Biochemist: This site on cytidylate kinase sets greasy helical side chains beside a strand rich in lysine and arginine. How can a nanobody cover the nonpolar surface while giving those charges partners?

The target sequence: MKIDIIGAVGSGKTTLAHRIAEKFNIPCYEQDNIVWMRTSKGDVRRPDDEIENMFINILTSDNWVIEGSPRKLLKKRYEYSEYIIFLDTNSLLRLYRILRRWIRQRIGKESYNTKPTLRFLWMNIKWHFEFNNEKKMLMLELLQCGVRYKRFTNGRDAIDFCYSTYKRKCGS

The starting nanobody: QVQLVESGGGLVQPRGSLRLSCAASGFTSSIDYISWYRQAPGKEREMVSTIIIETGLTNYSDSVKGRFTISRDNAKNTVYLHMNSLKPEDTAVYYCNANTPFGDPWGQGTQVTVSS

Backbone model:
Amino acid sequence: MKIDIIGAVGSGKTTLAHRIAEKFNIPCYEQDNIVWMRTSKGDVRRPDDEIENMFINILTSDNWVIEGSPRKLLKKRYEYSEYIIFLDTNSLLRLYRILRRWIRQRIGKESYNTKPTLRFLWMNIKWHFEFNNEKKMLMLELLQCGVRYKRFTNGRDAIDFCYSTYKRKCGS
Amino acid sequence: QVQLVESGGGLVQPRGSLRLSCAASGFTSSIDYISWYRQAPGKEREMVSTIIIETGLTNYSDSVKGRFTISRDNAKNTVYLHMNSLKPEDTAVYYCNANTPFGDPWGQGTQVTVSS
């Protein structure tokens, strides 16, 4: 079971990835934790060779869920995926989730990898609009590489798809 | 549920033209994109062209780029494959396929034969 989840910031892709991983008892990987080293002084980008090596070790394993925005350096991951899930949630809902998550992180009700500064909020809003502008060309690029994707507007339908598709593999 | 019906296949001379149709019915609002595939005798099924229904963005395999054009008529729930400058190597059964959240239905296929 090798599943790749893509979507904009605030799409719910991280939550979906963890729910799938828990349901099928398989490893879950957040792309940003591979690309960035988390330090006490902030995030430091790993060297490209280190990123590629870490990624190929994951991709060649038996089972995985990877979530993250597409990156040119890591495009090879789509060749190893059995399915690419595009979580295309409503744009206004994504903006609401970005704001809600940031507020909850500020008041201590939600954990975070990156400190929830006003600058970080603005960056997430900027990334949200950048992804909206690029998503359709991304889907076409994936099709040109011979990789078929499944589009869902919510995480529940995506989980139901995974369950029906891999139900036999679970042996239950 | 989505059903697909291909039509427009036939026998054509080299350098000729043909238009295939893929008519969709049922829950057609669930279709994200439609692709044309072809399968020649003794070969694996290969992608020919794809169209994203909402935007009209298109993609073509290298073997047909510049000769084939995919288009849509959303009012008729129909996707077309306009095939120009046909070659004997284009001879195959042509299938349309829809991508939906609920499954990837195939049409029955339509035969295209380009005489040598």

Structural biologist: It starts with CDR2 against the helix and CDR3 along the strand. Every structure and binding effect here is computed, and however believable, none is measured. Numbering runs sequentially along each chain, not by an antibody scheme.

Biochemist: What does Asn99Arg + Pro101Leu do in CDR3?

Structural biologist: It gives a large predicted loss. Asn99 hydrogen-bonds to the backbone of target Tyr149, and Pro101 rests on target Phe152, but the variant has no reliable placement. Arginine may crowd a positive strand, or losing proline may loosen the loop.

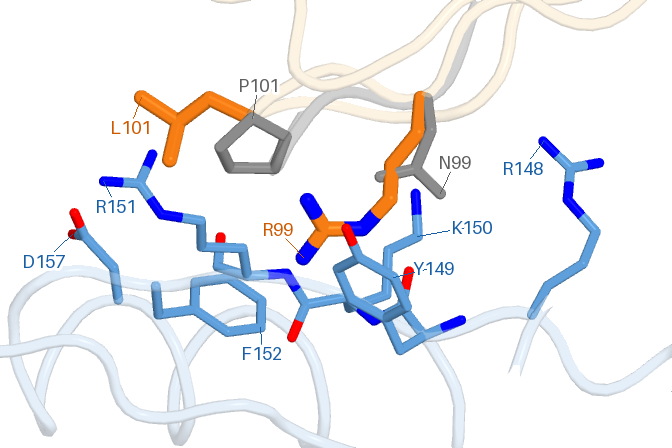
Asn99Arg + Pro101Leu overlaid on the earlier pose near target Tyr149 and Phe152, with old side chains gray, new ones orange and target residues blue. Dashes in these pictures mark polar contacts in a single prediction; the description keeps to bonds found in a majority of the models.

Biochemist: And Thr50Ile in CDR2 with a CDR3 edit, Thr50Ile + Asp104Glu?

Structural biologist: That is a far poorer predicted binder. Thr50 touches target Leu143, while Asp104 forms salt bridges with target Arg148 and Lys150. No convincing complex emerges. Glutamate keeps the charge, so its extra reach or isoleucine's bulk may be the trouble.

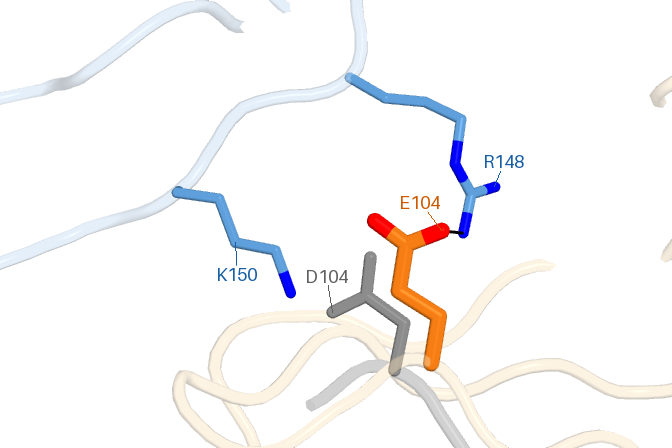
Asp104Glu with target Arg148 and Lys150.

Biochemist: What about Tyr33Val + Leu57Ala, in CDR1 and CDR2?

Structural biologist: The pair is computed to be strongly unfavorable. Tyr33 lies against target Leu143 and Tyr149, hydrogen-bonding to the latter's backbone, and Leu57 meets target Lys136. Shrinking both probably removes too much contact surface, and the docking becomes uncertain.

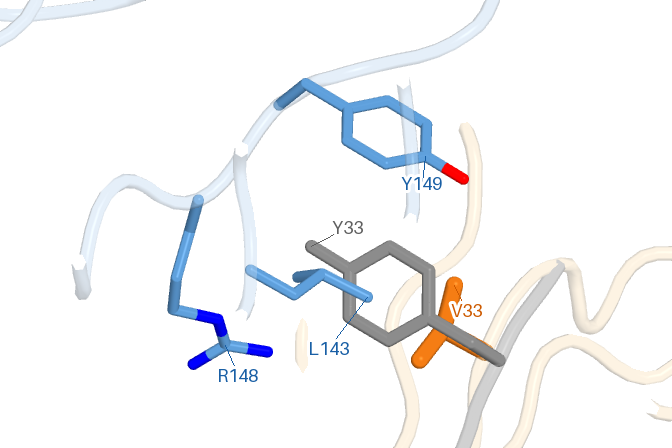
Tyr33Val overlaid on the earlier pose, with target Leu143, Arg148 and Tyr149.

Biochemist: How does Leu57Phe + Thr100Leu fare?

Structural biologist: It outperforms in silico and becomes the incumbent. Phe57 keeps the contact with target Lys136 and also reaches Leu140, as a broader ring can. Leu100 preserves the backbone hydrogen bond to target Lys150. Nearby, binder Gly103 gains a backbone bond to that lysine, and binder Phe102 settles against target Phe152 and Phe161. Neither edit can take sole credit.

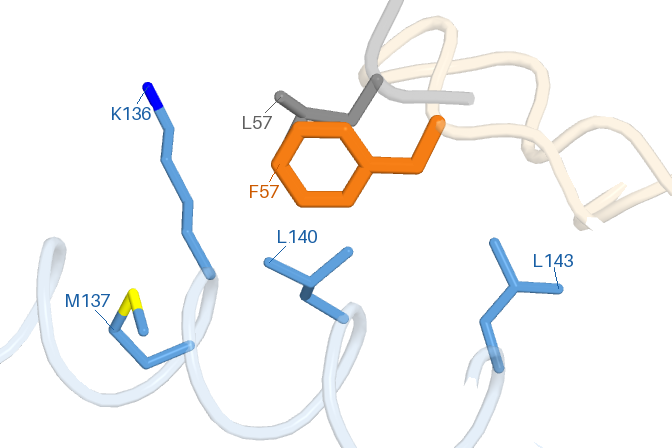
Leu57Phe with target Lys136, Leu140 and Leu143.

Biochemist: From there, Tyr33Phe + Pro101Lys?

Structural biologist: The predicted loss is large, with no dependable binding mode. Phenylalanine lacks the hydroxyl of Tyr33, which hydrogen-bonds to the target's Tyr149 backbone. Lysine replaces the proline on target Phe152 with a flexible cation near Lys150 and Arg151. Either could be responsible.

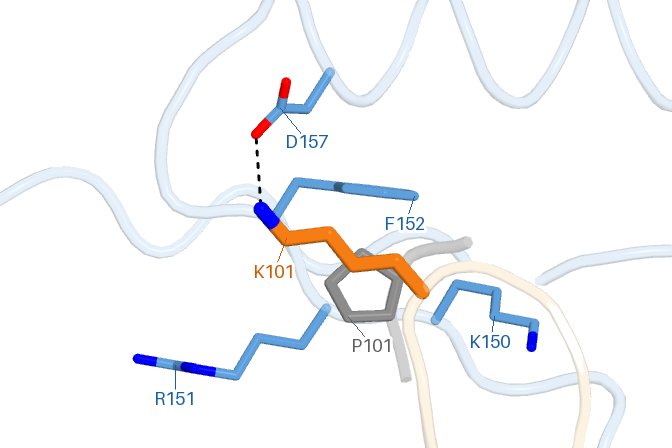
Pro101Lys with target Lys150, Arg151 and Phe152.

Biochemist: What happens with Phe57Met + Asp104Met?

Structural biologist: It underperforms badly in silico, and its position on the target is unresolved. The ring covering target Lys136 and Leu140 is gone, as is the carboxylate bridging Arg148 and Lys150. Methionine might partly replace the packing, but it cannot make salt bridges.

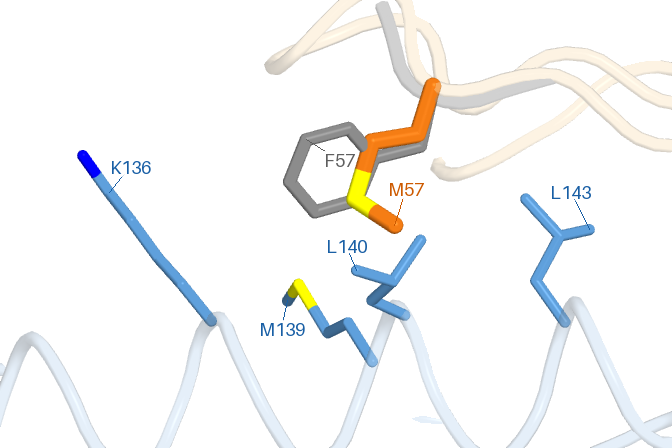
Phe57Met overlaid on the earlier pose, with target Lys136 and Leu140.

Biochemist: And Thr55Trp alone, in CDR2?

Structural biologist: That edit is predicted to be helpful and is carried forward. Thr55 only grazes target Met139 in the incumbent, whereas tryptophan lies against both Met139 and Lys136. Lysine's stem is hydrocarbon, so together they plausibly offer a nonpolar ledge that threonine is too small to cover.

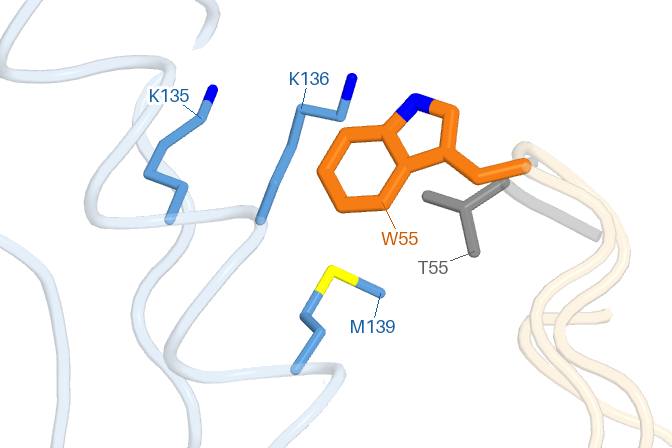
Thr55Trp with target Lys135, Lys136 and Met139.

Biochemist: Back in CDR3, what of Phe102Leu + Gly103Pro?

Structural biologist: It is computed to be highly unfavorable and lacks a credible pose. Phe102 sits against target Phe152, Asp160 and Phe161, and Gly103 bonds through its backbone to target Lys150. Leucine gives up aromatic packing, while proline restricts the backbone and has no amide hydrogen. Both could matter.

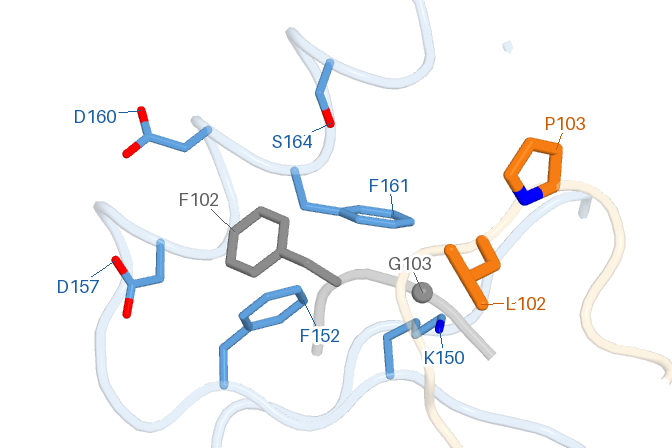
Phe102Leu + Gly103Pro overlaid on the earlier pose, with target Lys150, Phe152 and Phe161.

Biochemist: Where does Ile52Trp + Gly103Leu come out?

Structural biologist: As a much poorer predicted binder, with no trustworthy complex. Ile52, in CDR2, nestles against target Met139 and Leu143, where tryptophan may not fit. Leucine at 103 might also disturb the backbone bond to target Lys150.

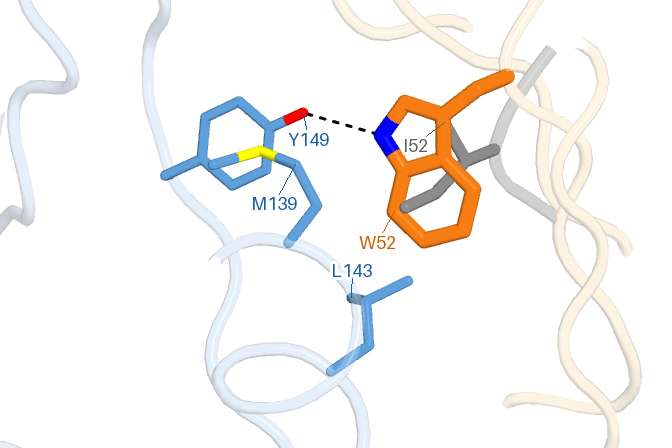
Ile52Trp with target Met139, Leu143 and Tyr149.

Biochemist: What does Trp55Thr + Pro101Asn give?

Structural biologist: A large predicted loss. It removes the indole from target Lys136 and Met139 and the proline from Phe152, leaving the placement uncertain. The previous incumbent docks with Thr55 and differs from this variant only at 101, which implicates the asparagine.

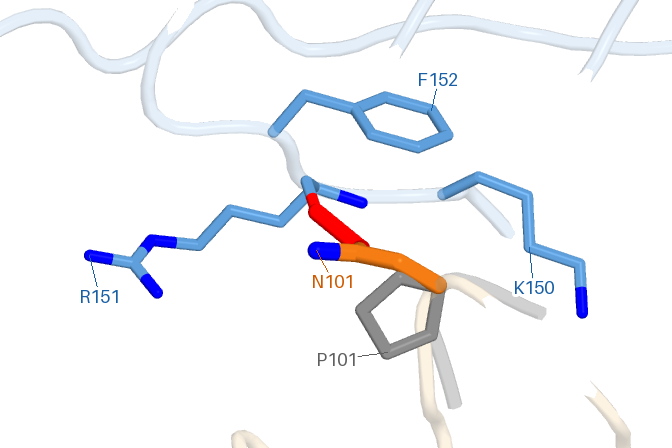
Pro101Asn with target Lys150, Arg151 and Phe152.

Biochemist: How about Ser30Gly + Trp55Phe, in CDR1 and CDR2?

Structural biologist: This is a better predicted binder, and the new incumbent. Phe55 retains target Lys136 and Met139 and adds Lys135, so the smaller ring may sit well among the lysine stems. Position 30 has no lasting target contact before or after, though glycine could act through loop shape.

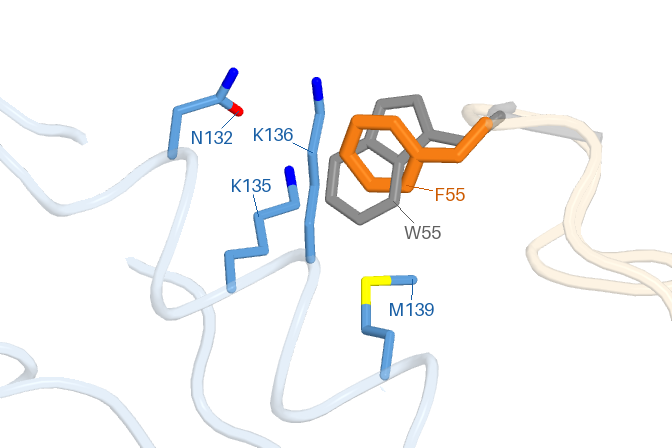
Trp55Phe with target Lys135, Lys136 and Met139.

Biochemist: And Ile52Val + Pro101Val?

Structural biologist: The pair is predicted to be very harmful, with no secure docking. Valine shortens the side chain touching target Met139 and Leu143, and replaces the ring on Phe152. Leucine, lysine, asparagine and valine at 101 all accompany large losses, suggesting proline's rigidity matters, although each comes with another edit.

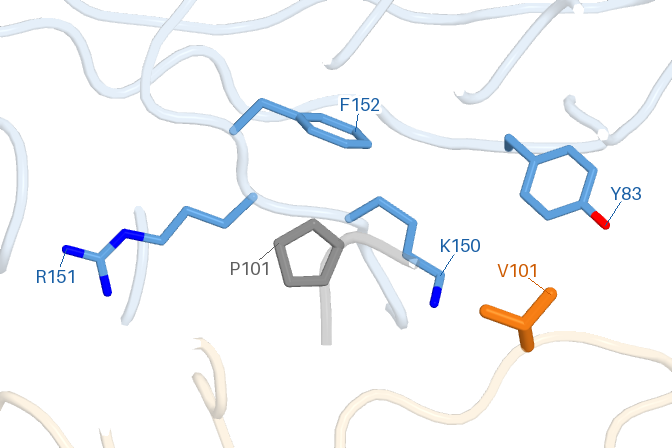
Pro101Val overlaid on the earlier pose, with target Arg151 and Phe152.

Biochemist: What is the outcome of Asn99Ser + Gly103Asp?

Structural biologist: A predicted gain, so both edits join the incumbent. Ser99 still hydrogen-bonds to the target's Tyr149 backbone, and Asp103 keeps the backbone bond to target Lys150. These unchanged contacts don't explain the gain. Extra negative charge may suit the basic strand, but no new salt bridge appears. Evidently 103 need not be glycine.

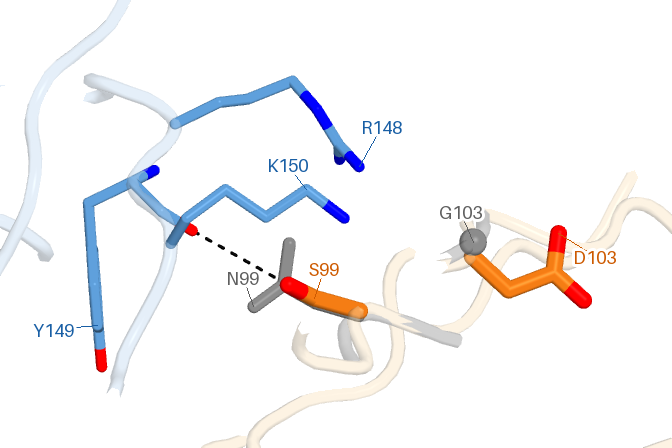
Asn99Ser + Gly103Asp with target Arg148, Tyr149 and Lys150.

Biochemist: How does Ser35Asp + Phe57Tyr compare?

Structural biologist: It underperforms in silico. Ser35, in CDR1, scarcely reaches target Arg148, and aspartate makes a salt bridge there. However, Tyr57 keeps only target Leu140, losing Lys136, and binder Asp32 loses its salt bridge to target Arg151. The new ion pair may not repay the lost packing and the cost of stripping water from a carboxylate.

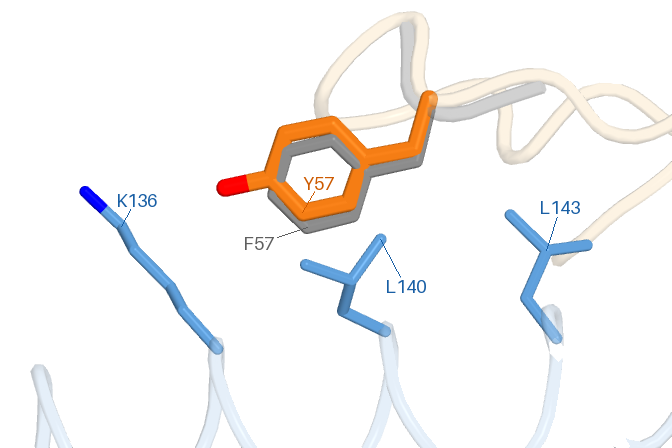
Phe57Tyr with target Lys136, Leu140 and Leu143.

Biochemist: And Glu54Gln, in CDR2?

Structural biologist: It is predicted to be harmless but no improvement, so the incumbent stays. Glu54 pairs with target Arg151 yet sits near the like-charged target Asp88. Glutamine removes that repulsion but only brushes Arg151, and binder Asp32's bridge to that arginine also goes. The effects may cancel.

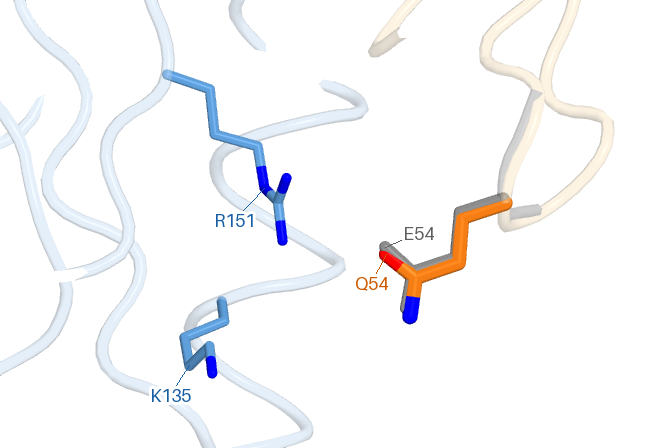
Glu54Gln with target Lys135 and Arg151.

Biochemist: Which design is best overall?

Structural biologist: The one carrying Ser30Gly + Thr55Phe + Leu57Phe + Asn99Ser + Thr100Leu + Gly103Asp. It is a far better predicted binder than the start, though confidence in its modelled interface is only moderate.

Its sequence: QVQLVESGGGLVQPRGSLRLSCAASGFTSGIDYISWYRQAPGKEREMVSTIIIEFGFTNYSDSVKGRFTISRDNAKNTVYLHMNSLKPEDTAVYYCNASLPFDDPWGQGTQVTVSS

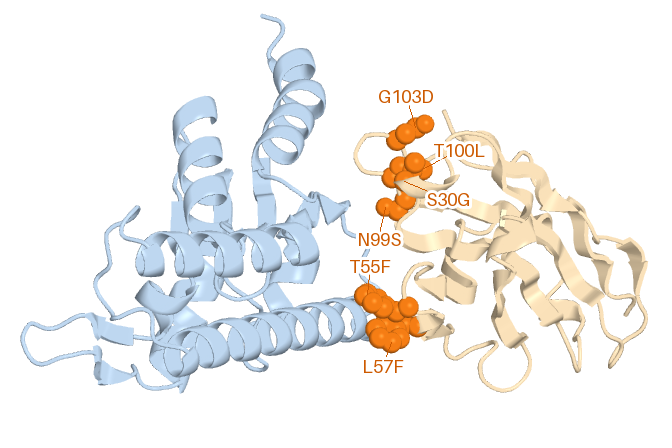
The whole final complex, with the target pale blue, the binder pale orange and side chains that differ from the start as orange spheres.

Biochemist: So what does this target want from a binder?

Structural biologist: On the helix, the predictions favor aromatic rings at binder positions 55 and 57, covering target Lys135, Lys136, Met139 and Leu140, with Thr50 and Ile52 against target Leu143. Along the strand, they favor hydrogen bonds from Tyr33 and a small polar residue at 99 to the target's Tyr149 backbone, and from the binder backbone at 100 and 103 to target Lys150. Pro101 and Phe102 cover target Phe152, while Asp104 pairs with target Arg148 and Lys150. The salt bridges to target Arg151 look more dispensable.

The predictions argue against replacing Pro101, Tyr33 or Asp104, resizing Ile52, or putting proline or leucine at 103, though those warnings rest on paired edits. An added salt bridge does not guarantee a predicted gain either.